Client: An aspartate on a target strand sits between two binder arginines. The target is a DUF306 domain-containing protein from Flavobacterium, and the design is an 85-residue minibinder.

Target: MKKILGIIAVAAFVTGCGSTKGDTPQQMLTTSTWELQSIQGKKATMEDFANGMPYVNFAADYKINGKGGCNNFSGSYNLNEEGGINISRLVSTKMYCDGVRENDFLQLLETSDAVDVDKDKITLLKQTKEVLVLVPKK

Starting binder: REYELYELRRRIFRAAREELRRAEEEAGGRSIELRMRVRFEDGSEERYSARSMREARKIVSYIVERYAGRGRRFTVEMEVVILPP

Predicted structure:
């Protein structure tokens, strides 16, 4: 027995001529330091990150670094052509900061499987769910 | 615009992701399948199916590169089917 849940139509119209320019997802990621705006669908607050909002830098050599709350972290990332991301080998310093959601941030970062890149924000996804939203840090 | 194809890919993928997300909530652990129908101005169509976000991403990227990248206009219809055990 099959059930059809619904029918959604998306109209797609483009006038594009052949050439996709050199705006790869990686190139877009490297343009900014990306600061956390939302975590697990909720706006990140200073109550959750009293020692400063987490941020992430994506380097052109496929390295990643940033701050998860109190601690600096570093690691590696890979992208594929379909928007998949794999962040791995995260290591961080081990300063204890009471009440800071650093481990949540780092765990969500490392377990994300896709990224949606826009000029003004990036969204990290786990399957169908948005897990982190980051914006350019001023 | 040089970012037009990436934006189209994002738009179609977001729609697919939302349909799969809603279906996962409804399915209660049962298998689901996203079905996509691409219709062109000349009346021809192509059909695709995906059972995961990874497969959906590949199909959307293929459709956009192959057709939109060559200036071809199309619409994409999507439906999600909950499969029997």
């Amino acid at each position: 027995m099959k059930k059809i849940l619904g029918i959604i139509a998306v109209a797609a119209f483009v006038t594009g001529c052949g050439s996709t320019k050199g705006d790869t997802p990686q190139q877009m990621l490297t343009t900014s330091t990306w600061e956390l705006q939302s975590i697990q669908g909720k706006k990140a607050t200073m109550e959750d990150f009293a020692n400063g909002m987490p941020y992430v830098n994506f380097a052109a050599d496929y390295k990643i670094n940033g701050k998860g709350g109190c601690n600096n972290f570093s690691g590696s990332y890979n992208l594929n052509e379909e928007g998949g991301i794999n962040i791995s080998r995260l290591v961080s310093t081990k300063m204890y900061c009471d009440g800071v959601r650093e481990n949540d941030f780092l765990q969500l970062l490392e377990t994300s499987d896709a990224v949606d890149v826009d000029k003004d924000k990036i969204t990290l996804l786990k399957q169908t769910k948005e897990v982190l939203v980051l914006v350019p840090k001023k | 615009r040089e970012y037009e194809l990436y934006e189209l890919r994002r738009r179609i993928f977001r729609a697919a992701r939302e349909e799969l997300r809603r279906a996962e909530e409804e399915a209660g652990g049962r298998s689901i399948e996203l079905r996509m129908r691409v219709r062109f101005e000349d009346g021809s169509e192509e059909r695709y199916s995906a059972r995961s976000m990874r497969e959906a991403r590949k199909i959307v990227s293929y459709i956009v590169e192959r057709y939109a990248g060559r200036g071809r206009r199309f619409t994409v219809e999507m439906e999600v089917v909950i499969l029997p055990p």

Consultant: That is target Asp116, salt-bridged to Arg10 and Arg14 on the binder's first helix. The second helix rests against target Glu82, Ala114, Gln127 and Thr128. All structures and outcomes here are computed, not measured.

Client: What is expected of binder edit Arg70Pro, relative to the start?

Consultant: Likely comparable binding. The loop arginine has no lasting contact, while proline meets target Gly16, and binder Glu4 gains target Val14 and Thr15. Despite these additions, the start remains the running best.

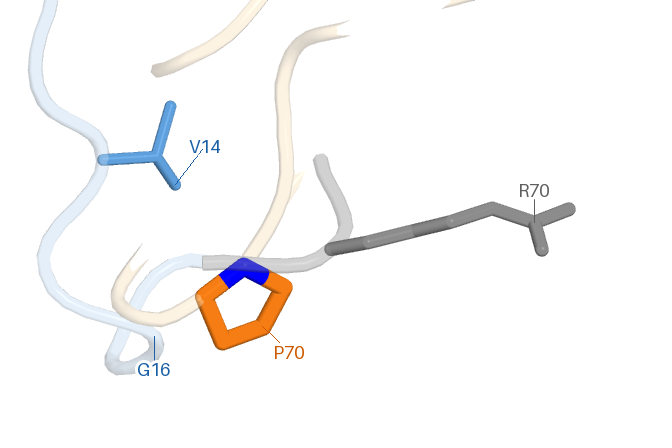
Arg70Pro is shown near target Val14 and Gly16, with the old side chain gray, the new one orange and target residues blue. Throughout, dashed lines are the polar contacts of just the one model drawn; the discussion ignores those that don't recur across predictions.

Client: Is the Met53Gln variant going to bind worse?

Consultant: Yes, far worse in the prediction. Met53, on the second helix, lies against target Gln127 and Thr128, and with glutamine no reliable complex emerges. A polar amide may suit this spot poorly.

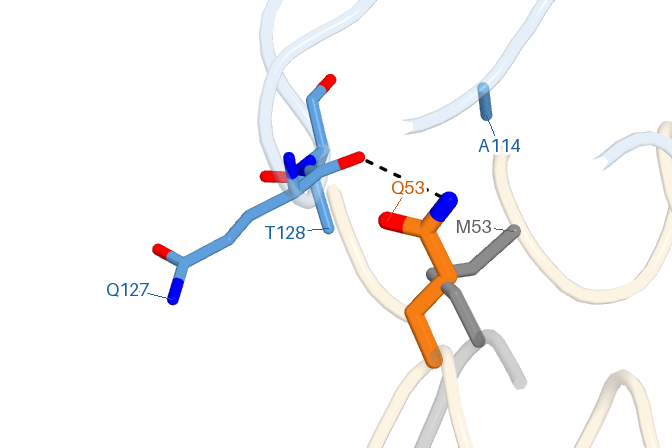
Met53Gln is shown with target Ala114, Gln127 and Thr128.

Client: Is Arg57Asn better, worse or the same?

Consultant: Far worse, as modelled. Arg57 stretches from the second helix across target Glu82, Gly83 and Ala114. The variant cannot be placed with confidence, perhaps because asparagine lacks the reach and charge for this acidic area.

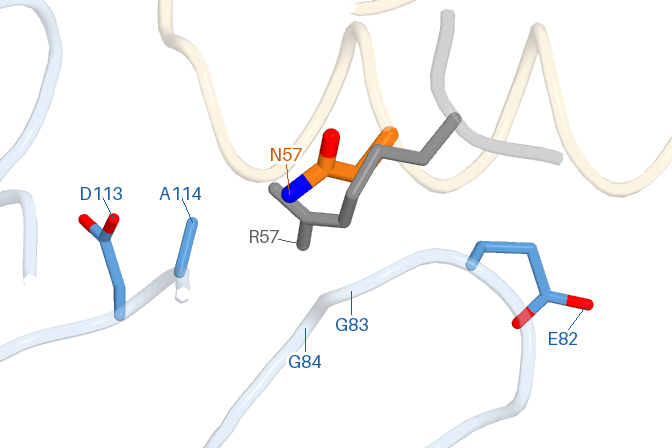
Arg57Asn is shown with target Glu82, Gly83, Asp113 and Ala114.

Client: What is expected of Glu41Pro, Ser61Phe and Arg70Pro together?

Consultant: Likely improved binding, making this the running best. On the second helix, Ser61 only grazes target Glu81 and Glu82, whereas phenylalanine settles against both. Loop position 41 has no steady contact either way, and the Pro70 and Glu4 contacts reappear. The ring plausibly helps, but this variant does not isolate it.

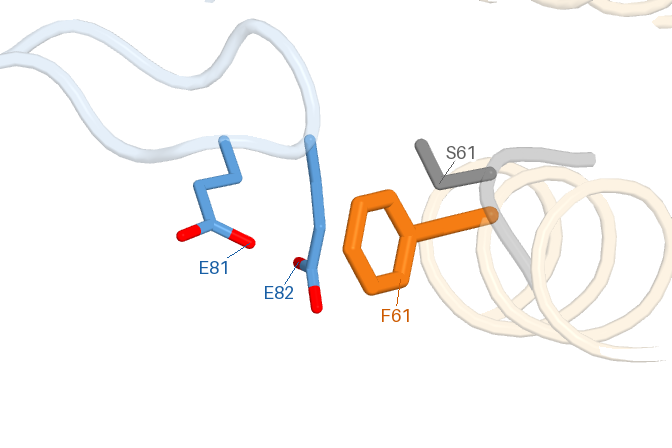
Ser61Phe is shown with target Glu81 and Glu82.

Client: Will Glu2Asp, Glu26Arg and Phe74Glu make binding worse?

Consultant: Yes, far worse by prediction. Phe74, on the binder's third strand, packs against target Ala12 and pairs with its backbone. Glutamate does neither, and binder Glu4 loses its contacts too. First-helix positions 2 and 26 make little or no contact before or after, so disturbed strand pairing is a reasonable suspect.

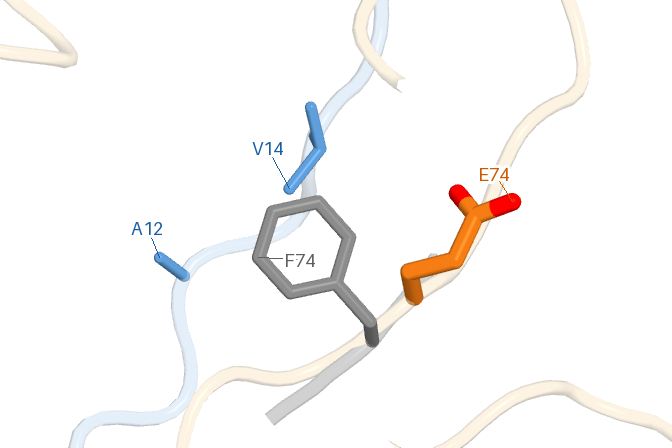
Phe74Glu is shown with target Ala12 and Val14.

Client: Is the variant with Ala23Met, Lys58Asn and Glu79Pro better, worse or the same?

Consultant: Far worse, the predictions say, with no dependable bound arrangement. Beforehand, Ala23 brushes target Leu5, Lys58 rests on target Glu82, and Glu79 meets target Ile4. Proline at 79 could distort the third strand, though any of the edits may contribute.

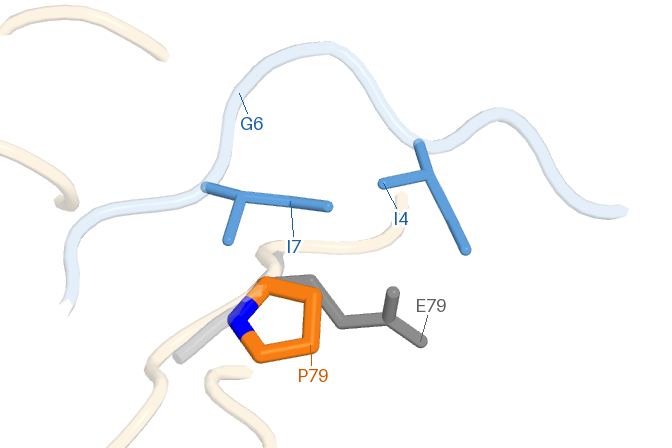
Glu79Pro is shown with target Ile4, Gly6 and Ile7.

Client: What is the expected outcome of Arg9Tyr?

Consultant: Likely comparable to the running best. First-helix Arg9 skims target Glu81, while tyrosine hydrogen-bonds to the backbone of target Glu82. That bond brings no evident advantage, and the edit is not kept.

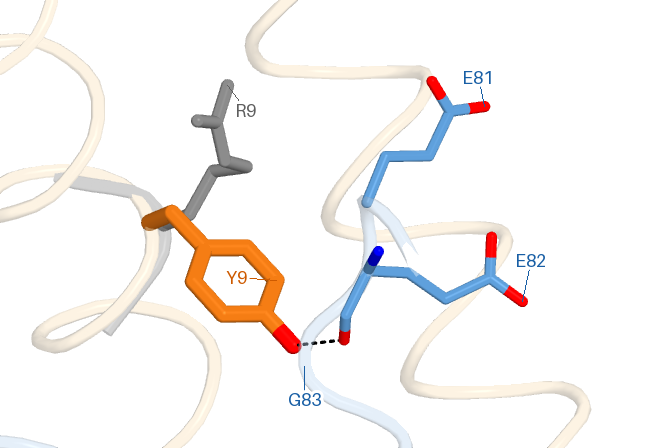
Arg9Tyr is shown with target Glu81, Glu82 and Gly83.

Client: Is Arg9Met with Met53Ala going to bind worse?

Consultant: No, it is predicted to bind better, and both edits carry forward. Met9 packs against target Glu82, while Ala53 keeps target Gln127 and gives up Thr128. Considering the glutamine variant, position 53 may need nonpolar character more than bulk, but neither edit can take sole credit.

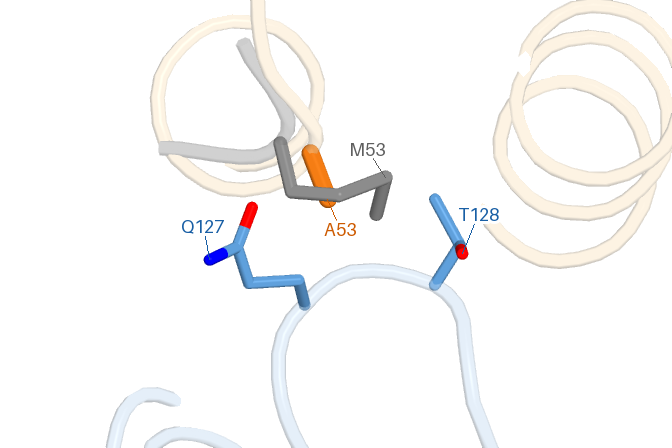
Met53Ala is shown with target Gln127 and Thr128.

Client: Are Tyr3Arg, Arg11Lys and Ala23Asn together better, worse or the same?

Consultant: Far worse as computed, without a trustworthy pose. In the running best, these first-helix residues respectively lean on target Met28, hydrogen-bond to the backbone of Ala11 and graze Leu5. Losing the ring's packing or arginine's reach could matter, but the effects cannot be separated.

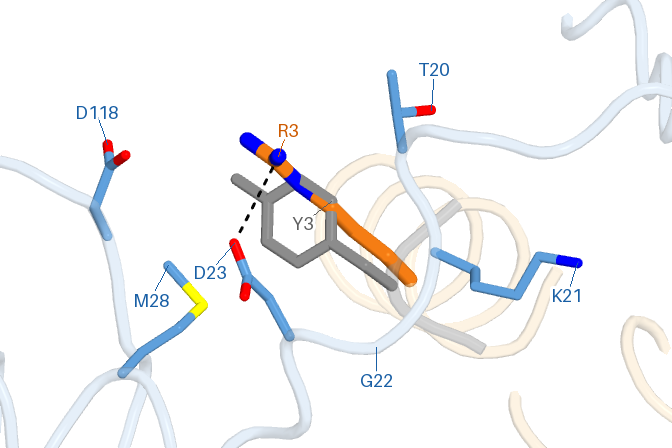
Tyr3Arg is shown with target Asp23, Met28 and Asp118.

Client: What is expected from Glu19Trp, Arg22Ser and Val80Asp?

Consultant: Likely much impaired binding. Third-strand Val80 pairs with the backbone of target Leu5, and aspartate loses that bond, possibly because it favors strands less. On the first helix, Trp19 keeps target Ile8 and adds Gly6, Ser22 loses a faint touch on Leu5, and Glu4 disengages. No single edit can be blamed.

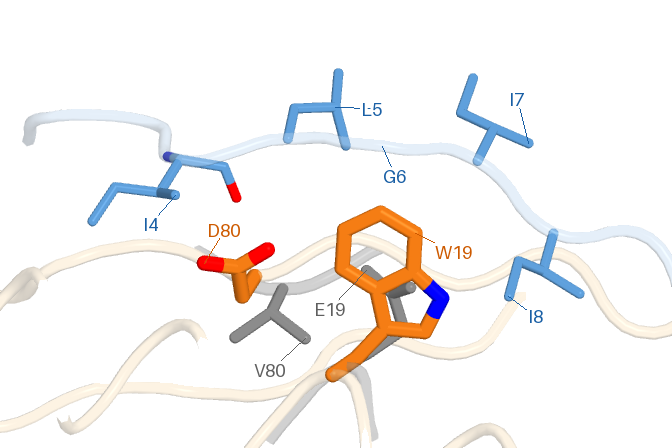
Glu19Trp and Val80Asp are shown with target Ile4 through Ile8.

Client: Does Phe61Lys bind worse?

Consultant: Yes, far worse in the prediction. Lysine still lies against target Glu81 and Glu82, even adding a salt bridge to Glu81, but binder Glu4, Glu26 and Lys58 each lose a contact. A broad ring seems to seat this helix better than a flexible, complementary charge.

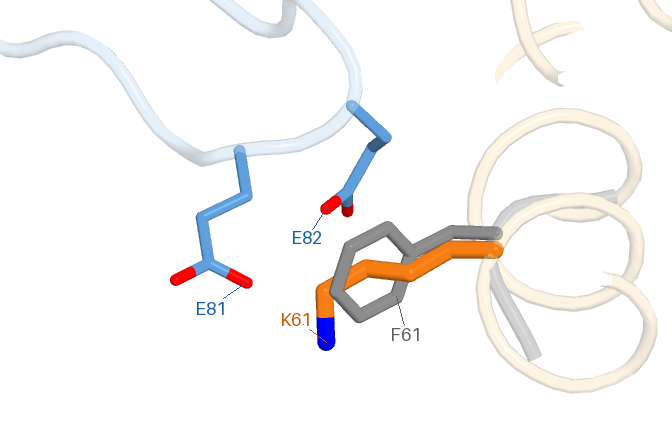
Phe61Lys is shown with target Glu81 and Glu82.

Client: Is Ile12Leu better, worse or the same?

Consultant: About the same, as modelled. This first-helix position goes from brushing target Val10 to packing against it. The two similar hydrophobic side chains appear interchangeable, and isoleucine stays.

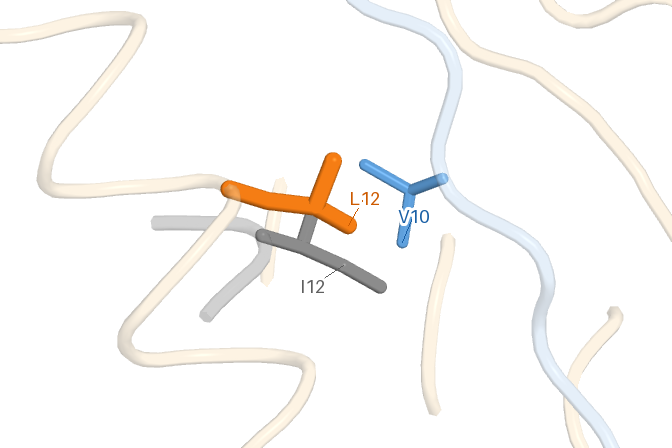
Ile12Leu is shown with target Val10.

Client: What is the prediction for Leu20Thr with Phe61Thr?

Consultant: Likely much impaired, with no convincing placement on the target. First-helix Leu20 only skims target Thr128, whereas Phe61 covers target Glu81 and Glu82. Losing the ring would fit the lysine result, although the edit at 20 may contribute.

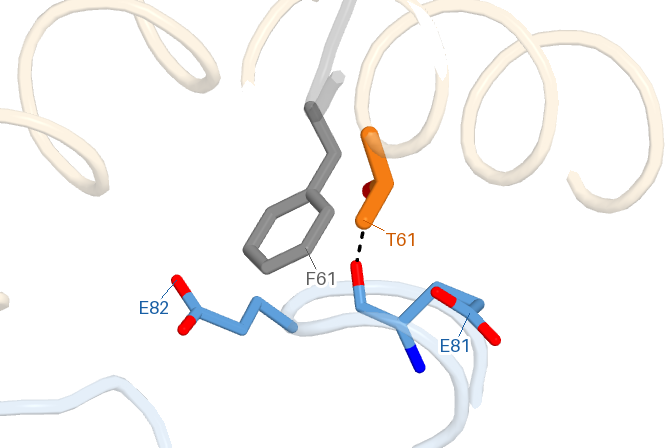
Phe61Thr is shown with target Glu81 and Glu82.

Client: Is the Arg11Phe variant going to bind worse?

Consultant: Yes, worse by prediction. Arginine donates a hydrogen bond to the backbone of target Ala11. Phenylalanine cannot, and it hardly reaches target Val10 and Ala11. Binder Glu4 also loses its contacts, suggesting that Arg11 helps hold this target segment alongside the helix.

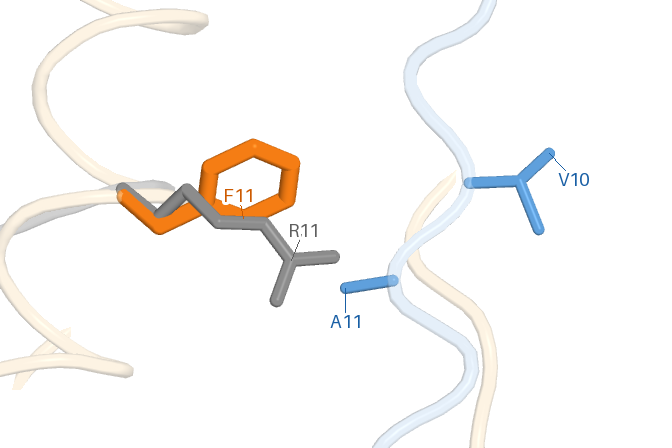
Arg11Phe is shown with target Val10 and Ala11.

Client: Is Phe13Arg better, worse or the same?

Consultant: Better, as computed, and it becomes the running best. First-helix Phe13 scarcely meets target Leu125, while arginine salt-bridges to target Asp116 and hydrogen-bonds to the backbone of Glu82. Binder Arg10 and Arg14 give up their bridges to Asp116 and Met9 loses its packing, but Arg57 gains a bridge to target Asp113. A long, positive side chain apparently suits this acidic patch.

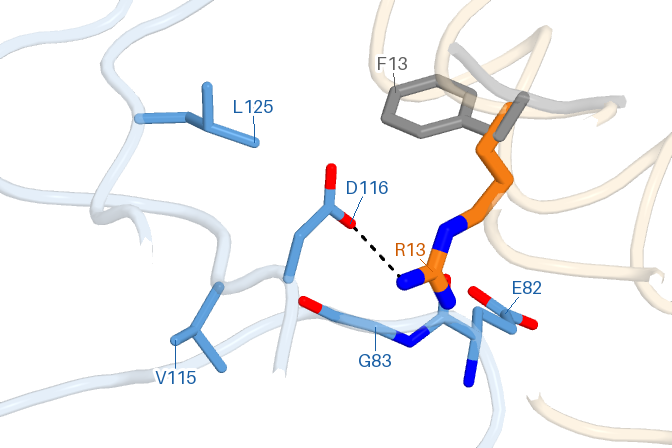
Phe13Arg is shown with target Glu82, Asp116 and Leu125.

Client: What is expected of Arg17Tyr with Lys58Phe?

Consultant: Likely much impaired binding. First-helix Arg17 bridges target Asp116 and Glu130 and lies along Leu125 and Thr128, of which tyrosine keeps only Leu125. Position 58 meets target Glu82 either way, so the lost charge at 17 is the likelier cause, though it is not isolated.

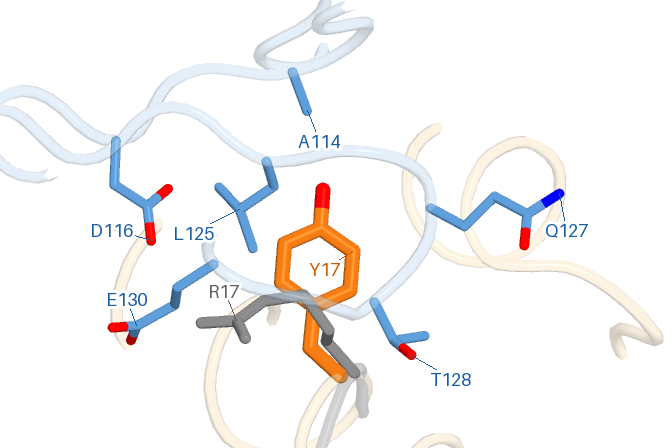
Arg17Tyr is shown with target Asp116, Leu125, Thr128 and Glu130.

Client: Will Glu2Tyr bind worse?

Consultant: No, about equally in the prediction. Glutamate grazes target Thr24, while tyrosine rests on Thr24 and Pro25. Binder Ile12 and Arg22 lose contacts, perhaps offsetting the gain, and the edit is not kept.

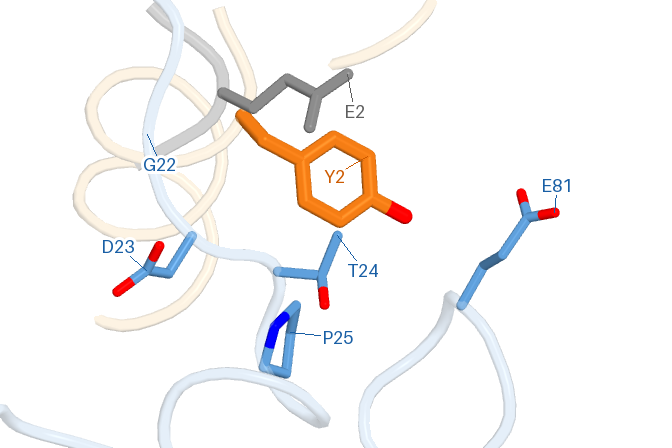
Glu2Tyr is shown with target Thr24 and Pro25.

Client: Which design is best overall?

Consultant: The one carrying Arg9Met, Phe13Arg, Glu41Pro, Met53Ala, Ser61Phe and Arg70Pro. It is predicted to bind far better than the start, with a confidently modelled interface.

Final binder: REYELYELMRRIRRAAREELRRAEEEAGGRSIELRMRVRFPDGSEERYSARSAREARKIVFYIVERYAGPGRRFTVEMEVVILPP

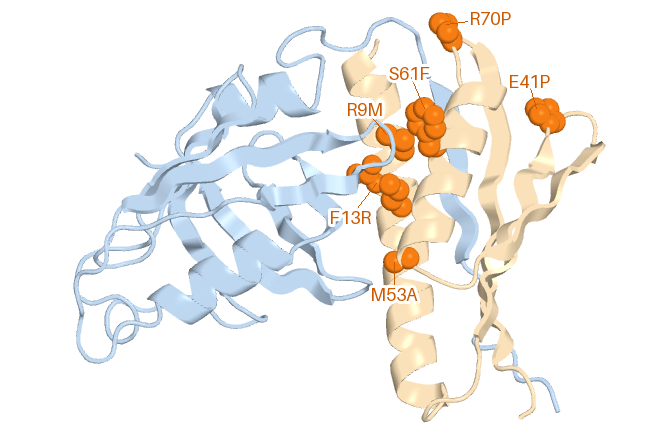
The whole final complex is shown with the target pale blue, the binder pale orange and side chains that differ from the start as orange spheres.

Client: What does this target want from a binder?

Consultant: The predictions favor arginines at binder positions 10, 13, 17 and 57, facing target Asp113, Asp116, Asp118 and Glu130, and another at 11 to reach the target backbone. They favor phenylalanine at 61 against target Glu81 and Glu82, and a nonpolar residue, which can be small, at 53. The third strand pairs with the target's N-terminal stretch through hydrophobic residues at 74, 76, 78, 80 and 82.

They argue against glutamine at 53, asparagine at 57, phenylalanine at 11 and lysine at 61. Less certainly, since those edits come in groups, they disfavor tyrosine at 17, acids at 74 or 80 and proline at 79. An extra contact alone, as at 2, 9 or 70, need not improve predicted binding.